Q: What is the target, and where does the binder sit?

A: It is a DUF11 domain-containing protein from Deinococcus, possibly just one domain of it. The binder, a nanobody, covers a patch of strands and neighbouring loops. All structures and binding outcomes here come from computation, not measurement.

Q: These are the sequences, with numbering running sequentially along each chain rather than by an antibody scheme.

Target: MARARVVRAFYLESRNAWAVEIDDLEGIVRAGQQATFTVAADNIGPYLILGVEFSDHLPERTSTVALMVQASRKRGLDRFIGGTVETTDPL

Starting binder, the current lead: EVQLVESGGGLVQPGGSLRLSCVGSGRTSGIFAMGWYRQAPGQEPEFLARILNNGDPTYADSVKGRFTISRDLAKSTVYLQMDYLKPEDTAVYYCNAYDNRLRNFAWGQGTQVTVSS

The two are predicted to dock like this:
């Protein structure tokens, strides 16, 4: 189980998935886990985590950690920016 | 803050092997990724490998099949096994660590690897 803050979220048409940038990660995330998103009283999920991506940006840009999340564009994961994501292992 | 110390560099003949180690100390709980870069004189730094805290490795194409990254979770330590070394592998090798809480990198001081007859 892991928990992180949602920093940004983008839907990627070519991947049919959301890229969800996170920080303040506590715990370990991996492909195959499920993600649940919370902001204030709103809650959505779970959604399959397709992968974890890391971009190294030396000294001029912030490096990023992103979850690739399987959800349709209509789920609007960008609404959860500033909220939290919690991950669980599949049952 | 994290401090990183590399070791295991040295002089080796072409075709030989070396194992580099990088030991982290200090605030290691936020480390999301550890990796290896190298820099030869007059060259830009080159990414070699990194390993995420979930164990997933990534390699540069230039070293796939020859270099292997691994880690010891309990010791906050990452290793780079380098096999079939060539003269063009001669460089200073740096370890780094990315802390997702601080959103920054820590770097080691580097260890020299020289591949020569």
């Amino acid at each position: 189980m892991a928990r992180a803050r949602v920093v940004r979220a983008f839907y990627l048409e070519s991947r049919n998935a959301w890229a969800v940038e996170i920080d303040d990660l506590e715990g370990i995330v991996r492909a195959g886990q499920q993600a649940t998103f919370t902001v204030a009283a709103d809650n959505i999920g779970p959604y399959l985590i397709l992968g974890v991506e890391f971009s190294d940006h030396l000294p001029e840009r912030t490096s990023t950690v992103a979850l690739m999340v399987q959800a349709s564009r209509k789920r609007g994961l960008d609404r959860f920016i500033g909220g939290t994501v919690e991950t669980t292992d599949p049952l | 803050e994290v401090q990183l110390v590399e070791s295991g560099g040295g002089l080796v003949q072409p075709g030989g092997s070396l194992r580099l180690s990088c030991v982290g100390s200090g605030r290691t709980s936020g480390i999301f990724a550890m990796g290896w870069y190298r820099q030869a004189p007059g060259q830009e730094p080159e990414f070699l490998a990194r390993i995420l805290n979930n164990g997933d490795p990534t390699y540069a194409d230039s070293v796939k099949g020859r270099f292997t990254i691994s880690r010891d979770l309990a010791k906050s330590t990452v290793y780079l096994q380098m096999d079939y070394l060539k003269p063009e592998d001669t460089a200073v090798y740096y370890c780094n660590a990315y802390d997702n809480r601080l959103r920054n990198f820590a770097w080691g001081q580097g260890t020299q690897v020289t591949v020569s007859s």

How would you classify the effect of N100F with R103N on binding: increased, decreased or unchanged?

A: Sharply decreased, by prediction. The binder's CDR3 gives up Asn100's hydrogen bonds to the target backbone at Ile22, Asp24 and Leu25, and Arg103's salt bridges to target Glu21 and Asp23. No reliable pose emerges, and either edit could be responsible.

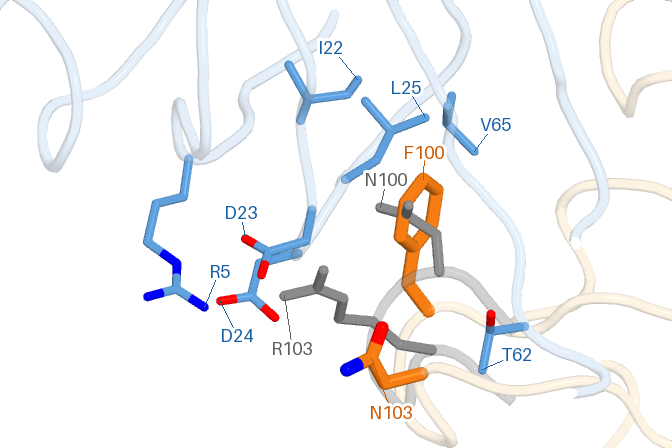
N100F and R103N near target Ile22 to Leu25, with old side chains gray, new ones orange and target residues blue. Throughout, dashed lines are the polar contacts of just the one model drawn; the text goes by what most predictions agree on, which may be fewer bonds.

Q: With N100R alone, would the binder hold on more firmly?

A: No, less firmly, the prediction says. Long, charged arginine may not reproduce Asn100's bonds to the target backbone in this setting, but the pose is too uncertain to tell.

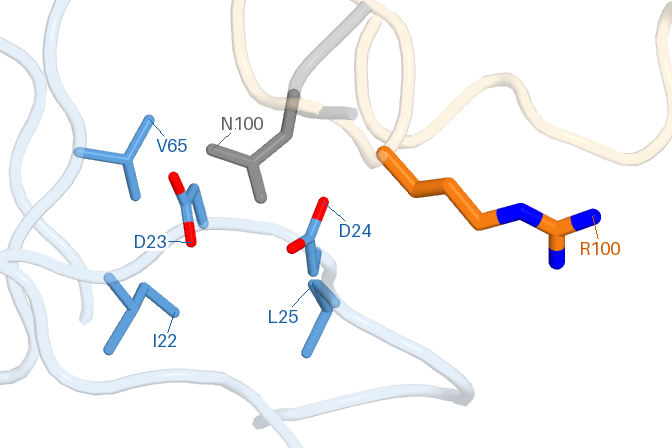
N100R near target Ile22 to Leu25.

Q: Does the variant with R50K and L52N outperform the current lead?

A: No, it is predicted to underperform badly. In the binder's CDR2, Arg50 rests on target Phe54 and pairs with target Asp56, while Leu52 grazes target Val52 and Phe54. The variant finds no dependable pose; lysine's different shape or asparagine's polarity could explain that.

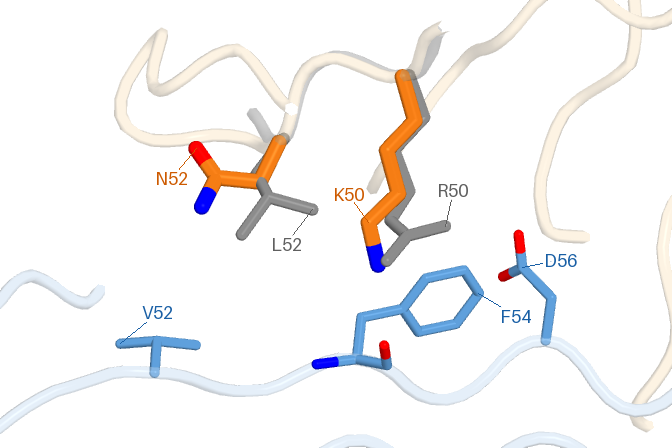
R50K and L52N laid onto the earlier pose, near target Val52, Phe54 and Asp56.

Q: Does R103E improve or worsen binding?

A: It worsens predicted binding greatly, leaving the pose unresolved. An acid replaces the arginine paired with target Glu21 and Asp23, so repulsion is a likely cause.

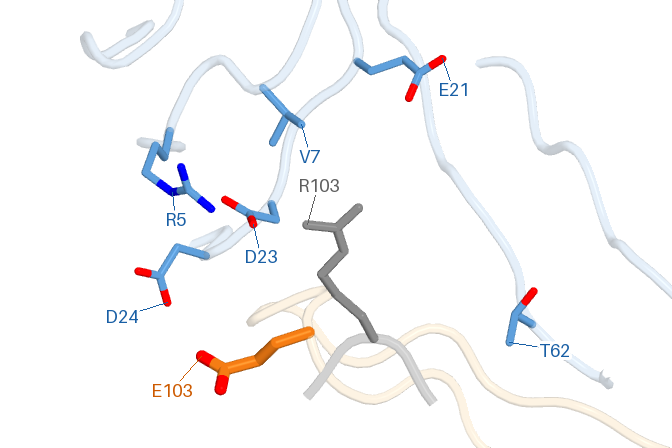
R103E near target Glu21 and Asp23.

Q: Does the variant with N54S and N100R bind less or more avidly?

A: More avidly in the model, and it becomes the current lead. The binder's Arg100 forms a salt bridge with target Glu26, lies against it and Leu25, and bonds to Leu25's backbone. Binder Ser54 rests on target Arg30, replacing asparagine's hydrogen bonds to Val29 and Arg30. Binder Tyr98 also switches its hydrogen bond from target Ser63 to Asp56. Since N100R alone lost ground, the gain appears to need Ser54, by itself or in combination.

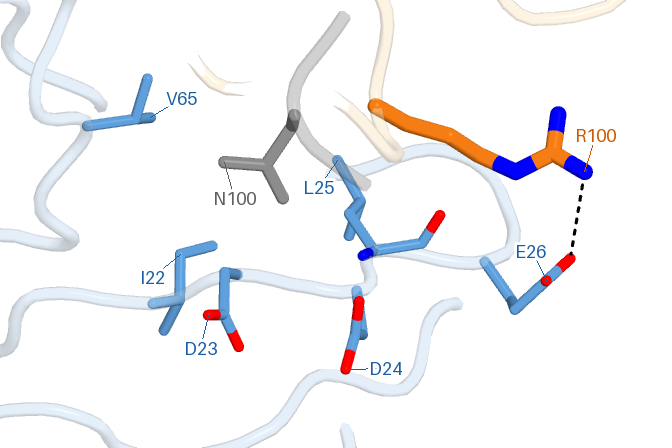
N100R near target Asp24, Leu25 and Glu26.

Q: Would L52M with L102T hurt how the binder sticks?

A: No, the pair is predicted to help, and both edits carry forward. The binder's Met52 lies against target Val52 and Phe54, as leucine does in the preceding lead, and position 102 makes no lasting contact either way. Flexible methionine may fit better, but the contacts don't settle which edit matters.

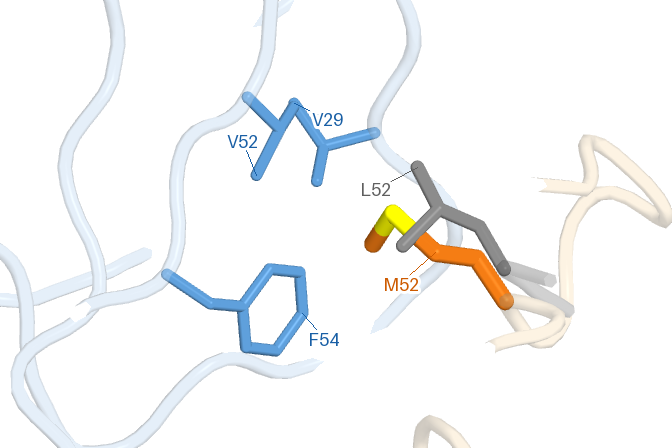
L52M near target Val29, Val52 and Phe54.

Q: How would you classify R101Y with N104S?

A: Predicted binding is much decreased, with no trustworthy pose. The binder's Arg101 only brushes target Asp23 and Asp24, and its Asn104 target Arg61 and Thr62. Such light contacts don't explain the drop, though losing positive charge near acids may contribute.

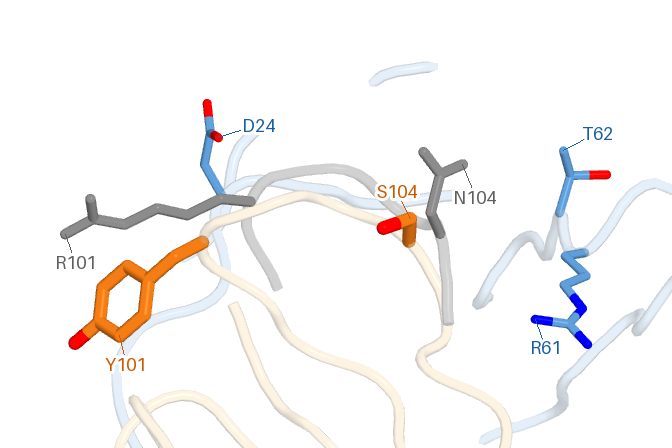
R101Y and N104S near target Asp24, Arg61 and Thr62.

Q: Would N104Q with F105L give a firmer hold?

A: No, a looser one is expected. The binder's Leu105 keeps most of phenylalanine's contacts, including the backbone bond to target Arg61, but no longer reaches target Leu58. Binder Gln104 remains peripheral, and Arg100 stops packing against target Glu26. The smaller side chain at 105 is a plausible cause, though it isn't isolated.

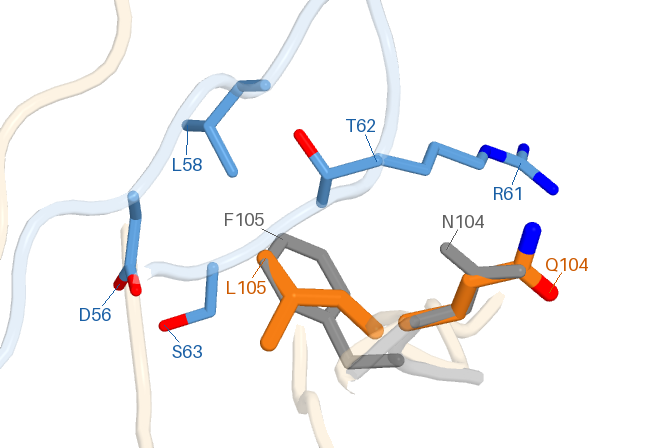
N104Q and F105L near target Asp56, Leu58 and Arg61 to Ser63.

Q: Does M52I outperform the current lead?

A: No, it falls far short in the prediction. Isoleucine still touches target Val52 and Phe54, and the binder gains contacts with target Ile28 and Val29. However, its CDR3 loses backbone bonds to target Asp24 and Ser63. Branching close to the backbone may change how the binder seats.

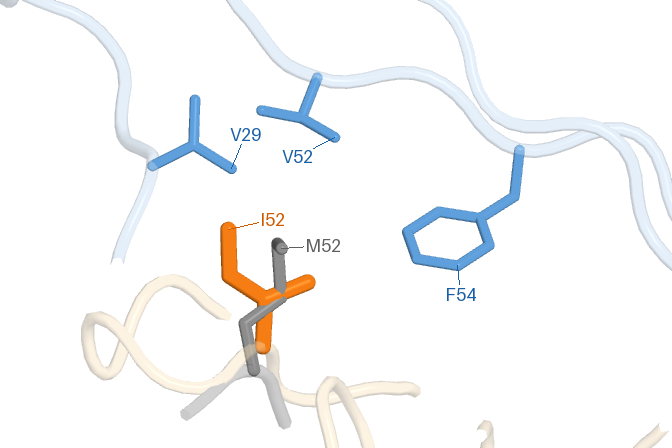
M52I near target Val29, Val52 and Phe54.

Q: Is binding better or worse with A33Y?

A: Much worse, as modelled, and no convincing pose forms. Ala33 in the binder's CDR1 sits directly against target Phe54, probably leaving no room for another ring.

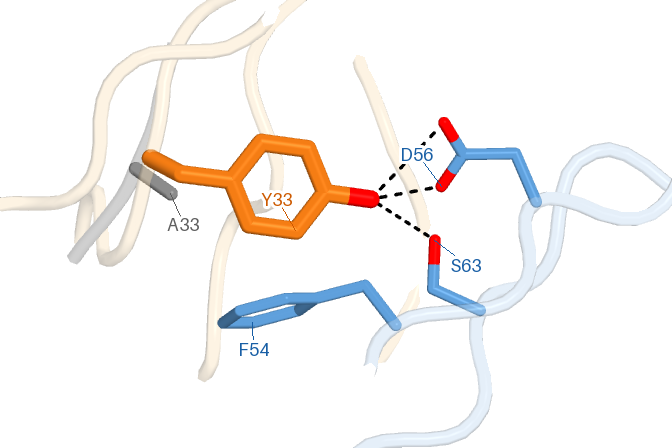
A33Y near target Phe54, Asp56 and Ser63.

Q: Is the variant with R100N and N104Q a less or more avid binder?

A: Far less avid, by prediction. The binder's Asn100 recovers its original hydrogen bonds but gives up the salt bridge to target Glu26, and Gln104 makes no steady contact. Binder Tyr98 also leaves target Asp56 for Ser63. This suggests arginine suits the current lead better, although N104Q may share the blame.

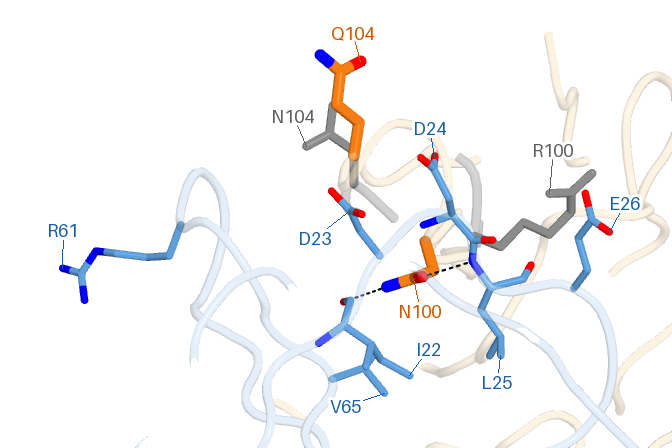
R100N and N104Q near target Ile22 to Glu26 and Arg61.

Q: Would A33Y with R103N hurt?

A: Yes, it is predicted to hurt badly, with no reliable pose. The binder's Ala33 meets target Phe54, while its Arg103 now bonds backbone to backbone with target Ser63. A33Y is very damaging alone, so this says little about Asn103.

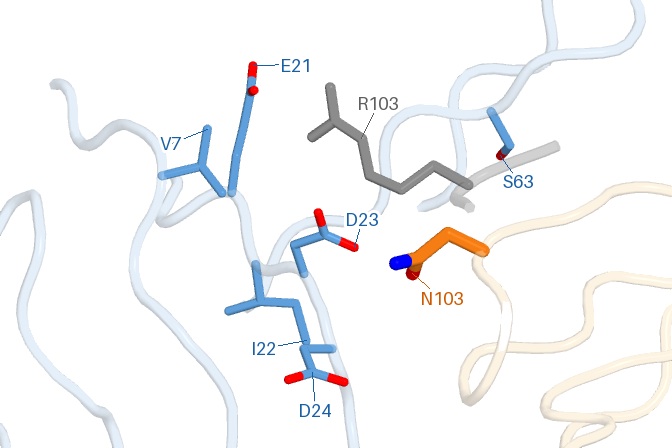
R103N laid onto the earlier pose, near target Glu21, Asp23 and Ser63.

Q: Is binding increased, decreased or unchanged by N53H with S54A?

A: Greatly decreased in the model, and the pose is uncertain. The binder's Asn53 bonds to the backbone of target Gly27, and its Ser54 rests on target Arg30. A bulkier ring or the missing hydroxyl could upset that fit.

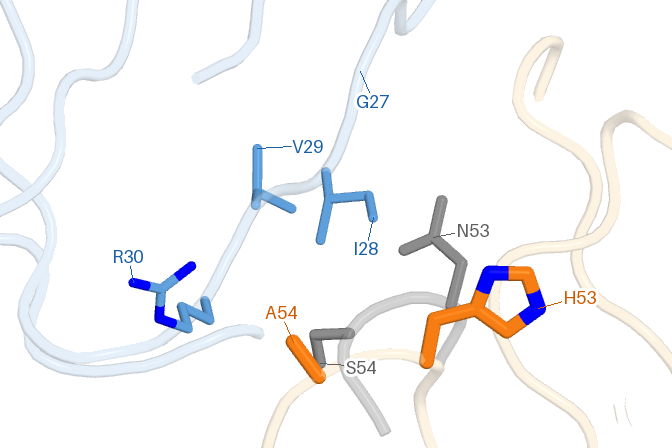
N53H and S54A near target Gly27 to Arg30.

Q: Would the binder hold more firmly with M52F?

A: No, it is expected to hold far less firmly. The ring keeps contact with target Phe54 but loses Val52. The binder's Ala33, Asn53 and Ser54 also lose their contacts with target Phe54, Gly27 and Arg30 respectively, as if the rigid ring props the surfaces apart.

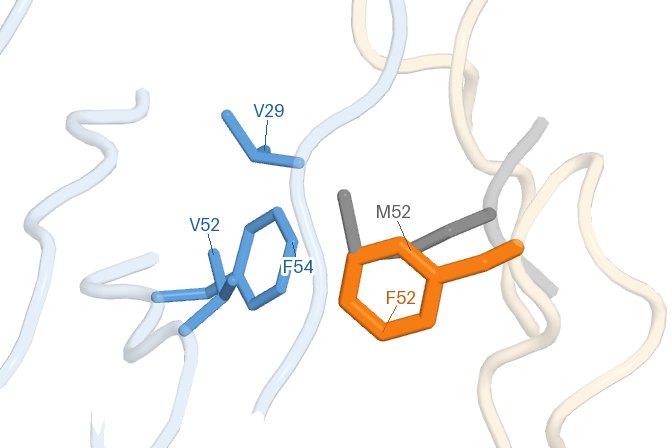
M52F near target Val29, Val52 and Phe54.

Q: Does S54F with F105K beat the current lead?

A: No, it trails far behind in the prediction, without a credible pose. A large ring replaces the serine against target Arg30, and a charged chain replaces the ring spanning target Asp56, Leu58 and Arg61 to Ser63. Either could be disruptive.

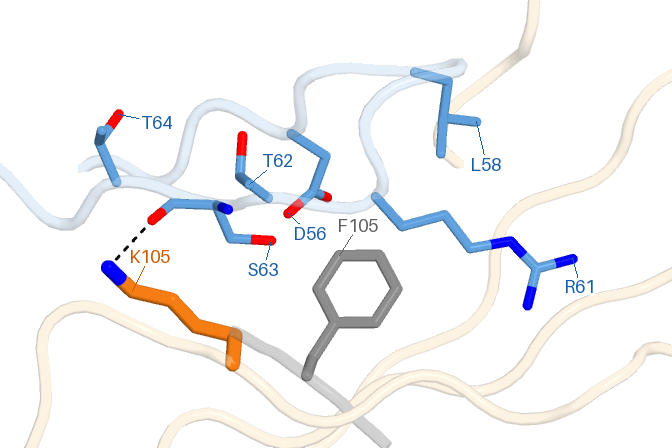
F105K near target Asp56, Leu58 and Arg61 to Ser63.

Q: Does R50K alone improve or worsen binding?

A: It worsens computed binding severely, and no clear pose remains. Lysine keeps the charge, so the binder's Arg50 probably offers more: reach and a flat guanidinium group that can lie on target Phe54 while pairing with target Asp56.

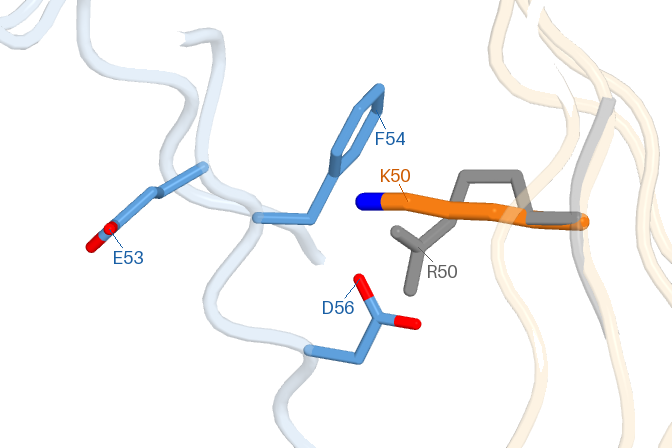
R50K laid onto the earlier pose, near target Phe54 and Asp56.

Q: Does the D56G variant bind less or more avidly?

A: Much less avidly, the model says. The binder's own Asp56 only skims target Arg30, yet with glycine that touch disappears and the pose shifts. Binder Asn53 loses its bond to target Gly27, and Tyr37 its contact with target Leu58. The aspartate may steady CDR2 or attract the arginine.

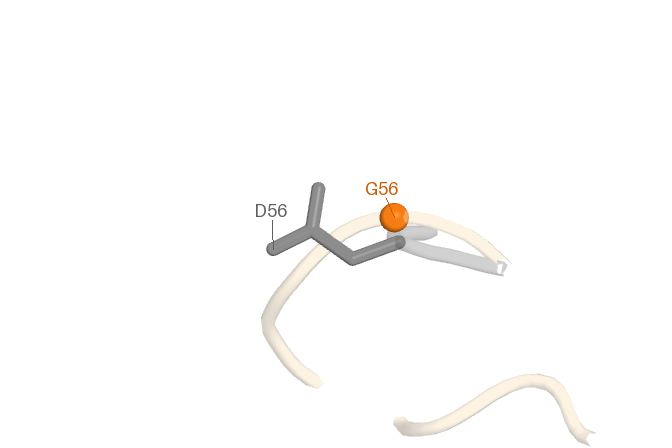
D56G with the old binder laid onto the new pose, and no target residue close enough to draw.

Q: Would R103P hurt the binder's grip?

A: No, it is predicted to help, and it becomes the current lead. The backbone bond to target Ser63 survives, presumably through proline's carbonyl, and binder Arg100 gains packing against target Asp24. Arg103's original salt bridges are already gone in the preceding lead, so proline may stiffen CDR3 at little cost.

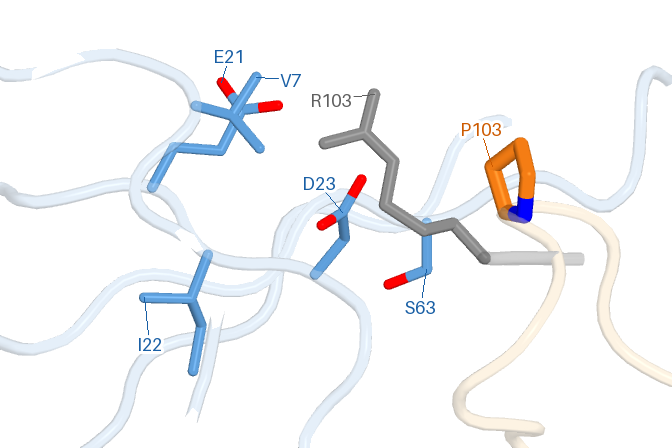
R103P near target Glu21, Asp23 and Ser63.

Q: How would you classify S54R?

A: Predicted binding is strongly decreased. The binder's Arg54 lies against target Ile28, abandoning serine's packing and backbone hydrogen bond with target Arg30, perhaps through bulk or repulsion. Binder Asn53 also loses its bond to target Gly27, and Arg100 its salt bridge to target Asp24.

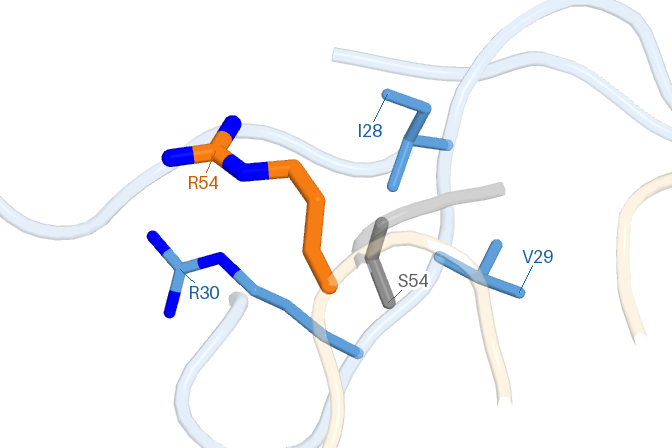
S54R near target Ile28, Val29 and Arg30.

Q: Which design is best overall?

A: The one carrying L52M, N54S, N100R, L102T and R103P. It is predicted to bind far better than the start, with a confidently modelled interface.

Its sequence: EVQLVESGGGLVQPGGSLRLSCVGSGRTSGIFAMGWYRQAPGQEPEFLARIMNSGDPTYADSVKGRFTISRDLAKSTVYLQMDYLKPEDTAVYYCNAYDRRTPNFAWGQGTQVTVSS

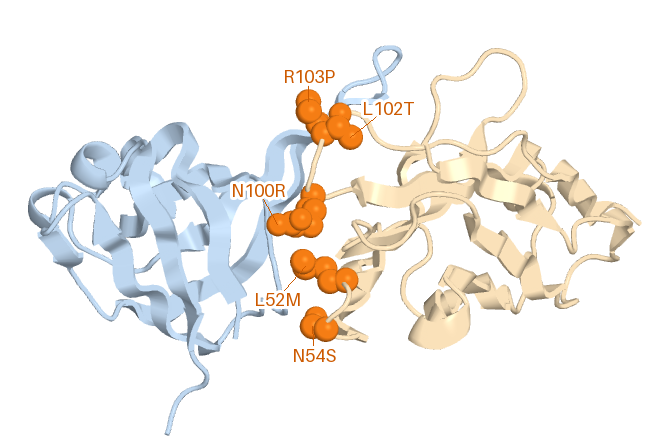
The final complex, with the target pale blue, the binder pale orange and side chains that differ from the start as orange spheres.

Q: What does this target want from a binder?

A: The predictions favor close packing around target Phe54, supplied by the binder's Phe32, small Ala33, Arg50, flexible Met52 and Tyr98. Binder Phe105, Tyr37, Pro45 and Trp107 cover target Leu58, and both tyrosines bond to target Asp56.

Along the target's loop, they favor binder Arg100 against Asp24 and Glu26, provided it comes with small Ser54. Binder Asn53 bonds to target Gly27, and binder Asp56 pairs with target Arg30. Proline suits binder position 103, where the backbone makes the contact.

They disfavor bulk at binder positions 33 and 54, isoleucine or phenylalanine at 52, lysine at 50, glycine at 56 and an acid at 103. Replacing Phe105 also looks costly, though it never changes alone.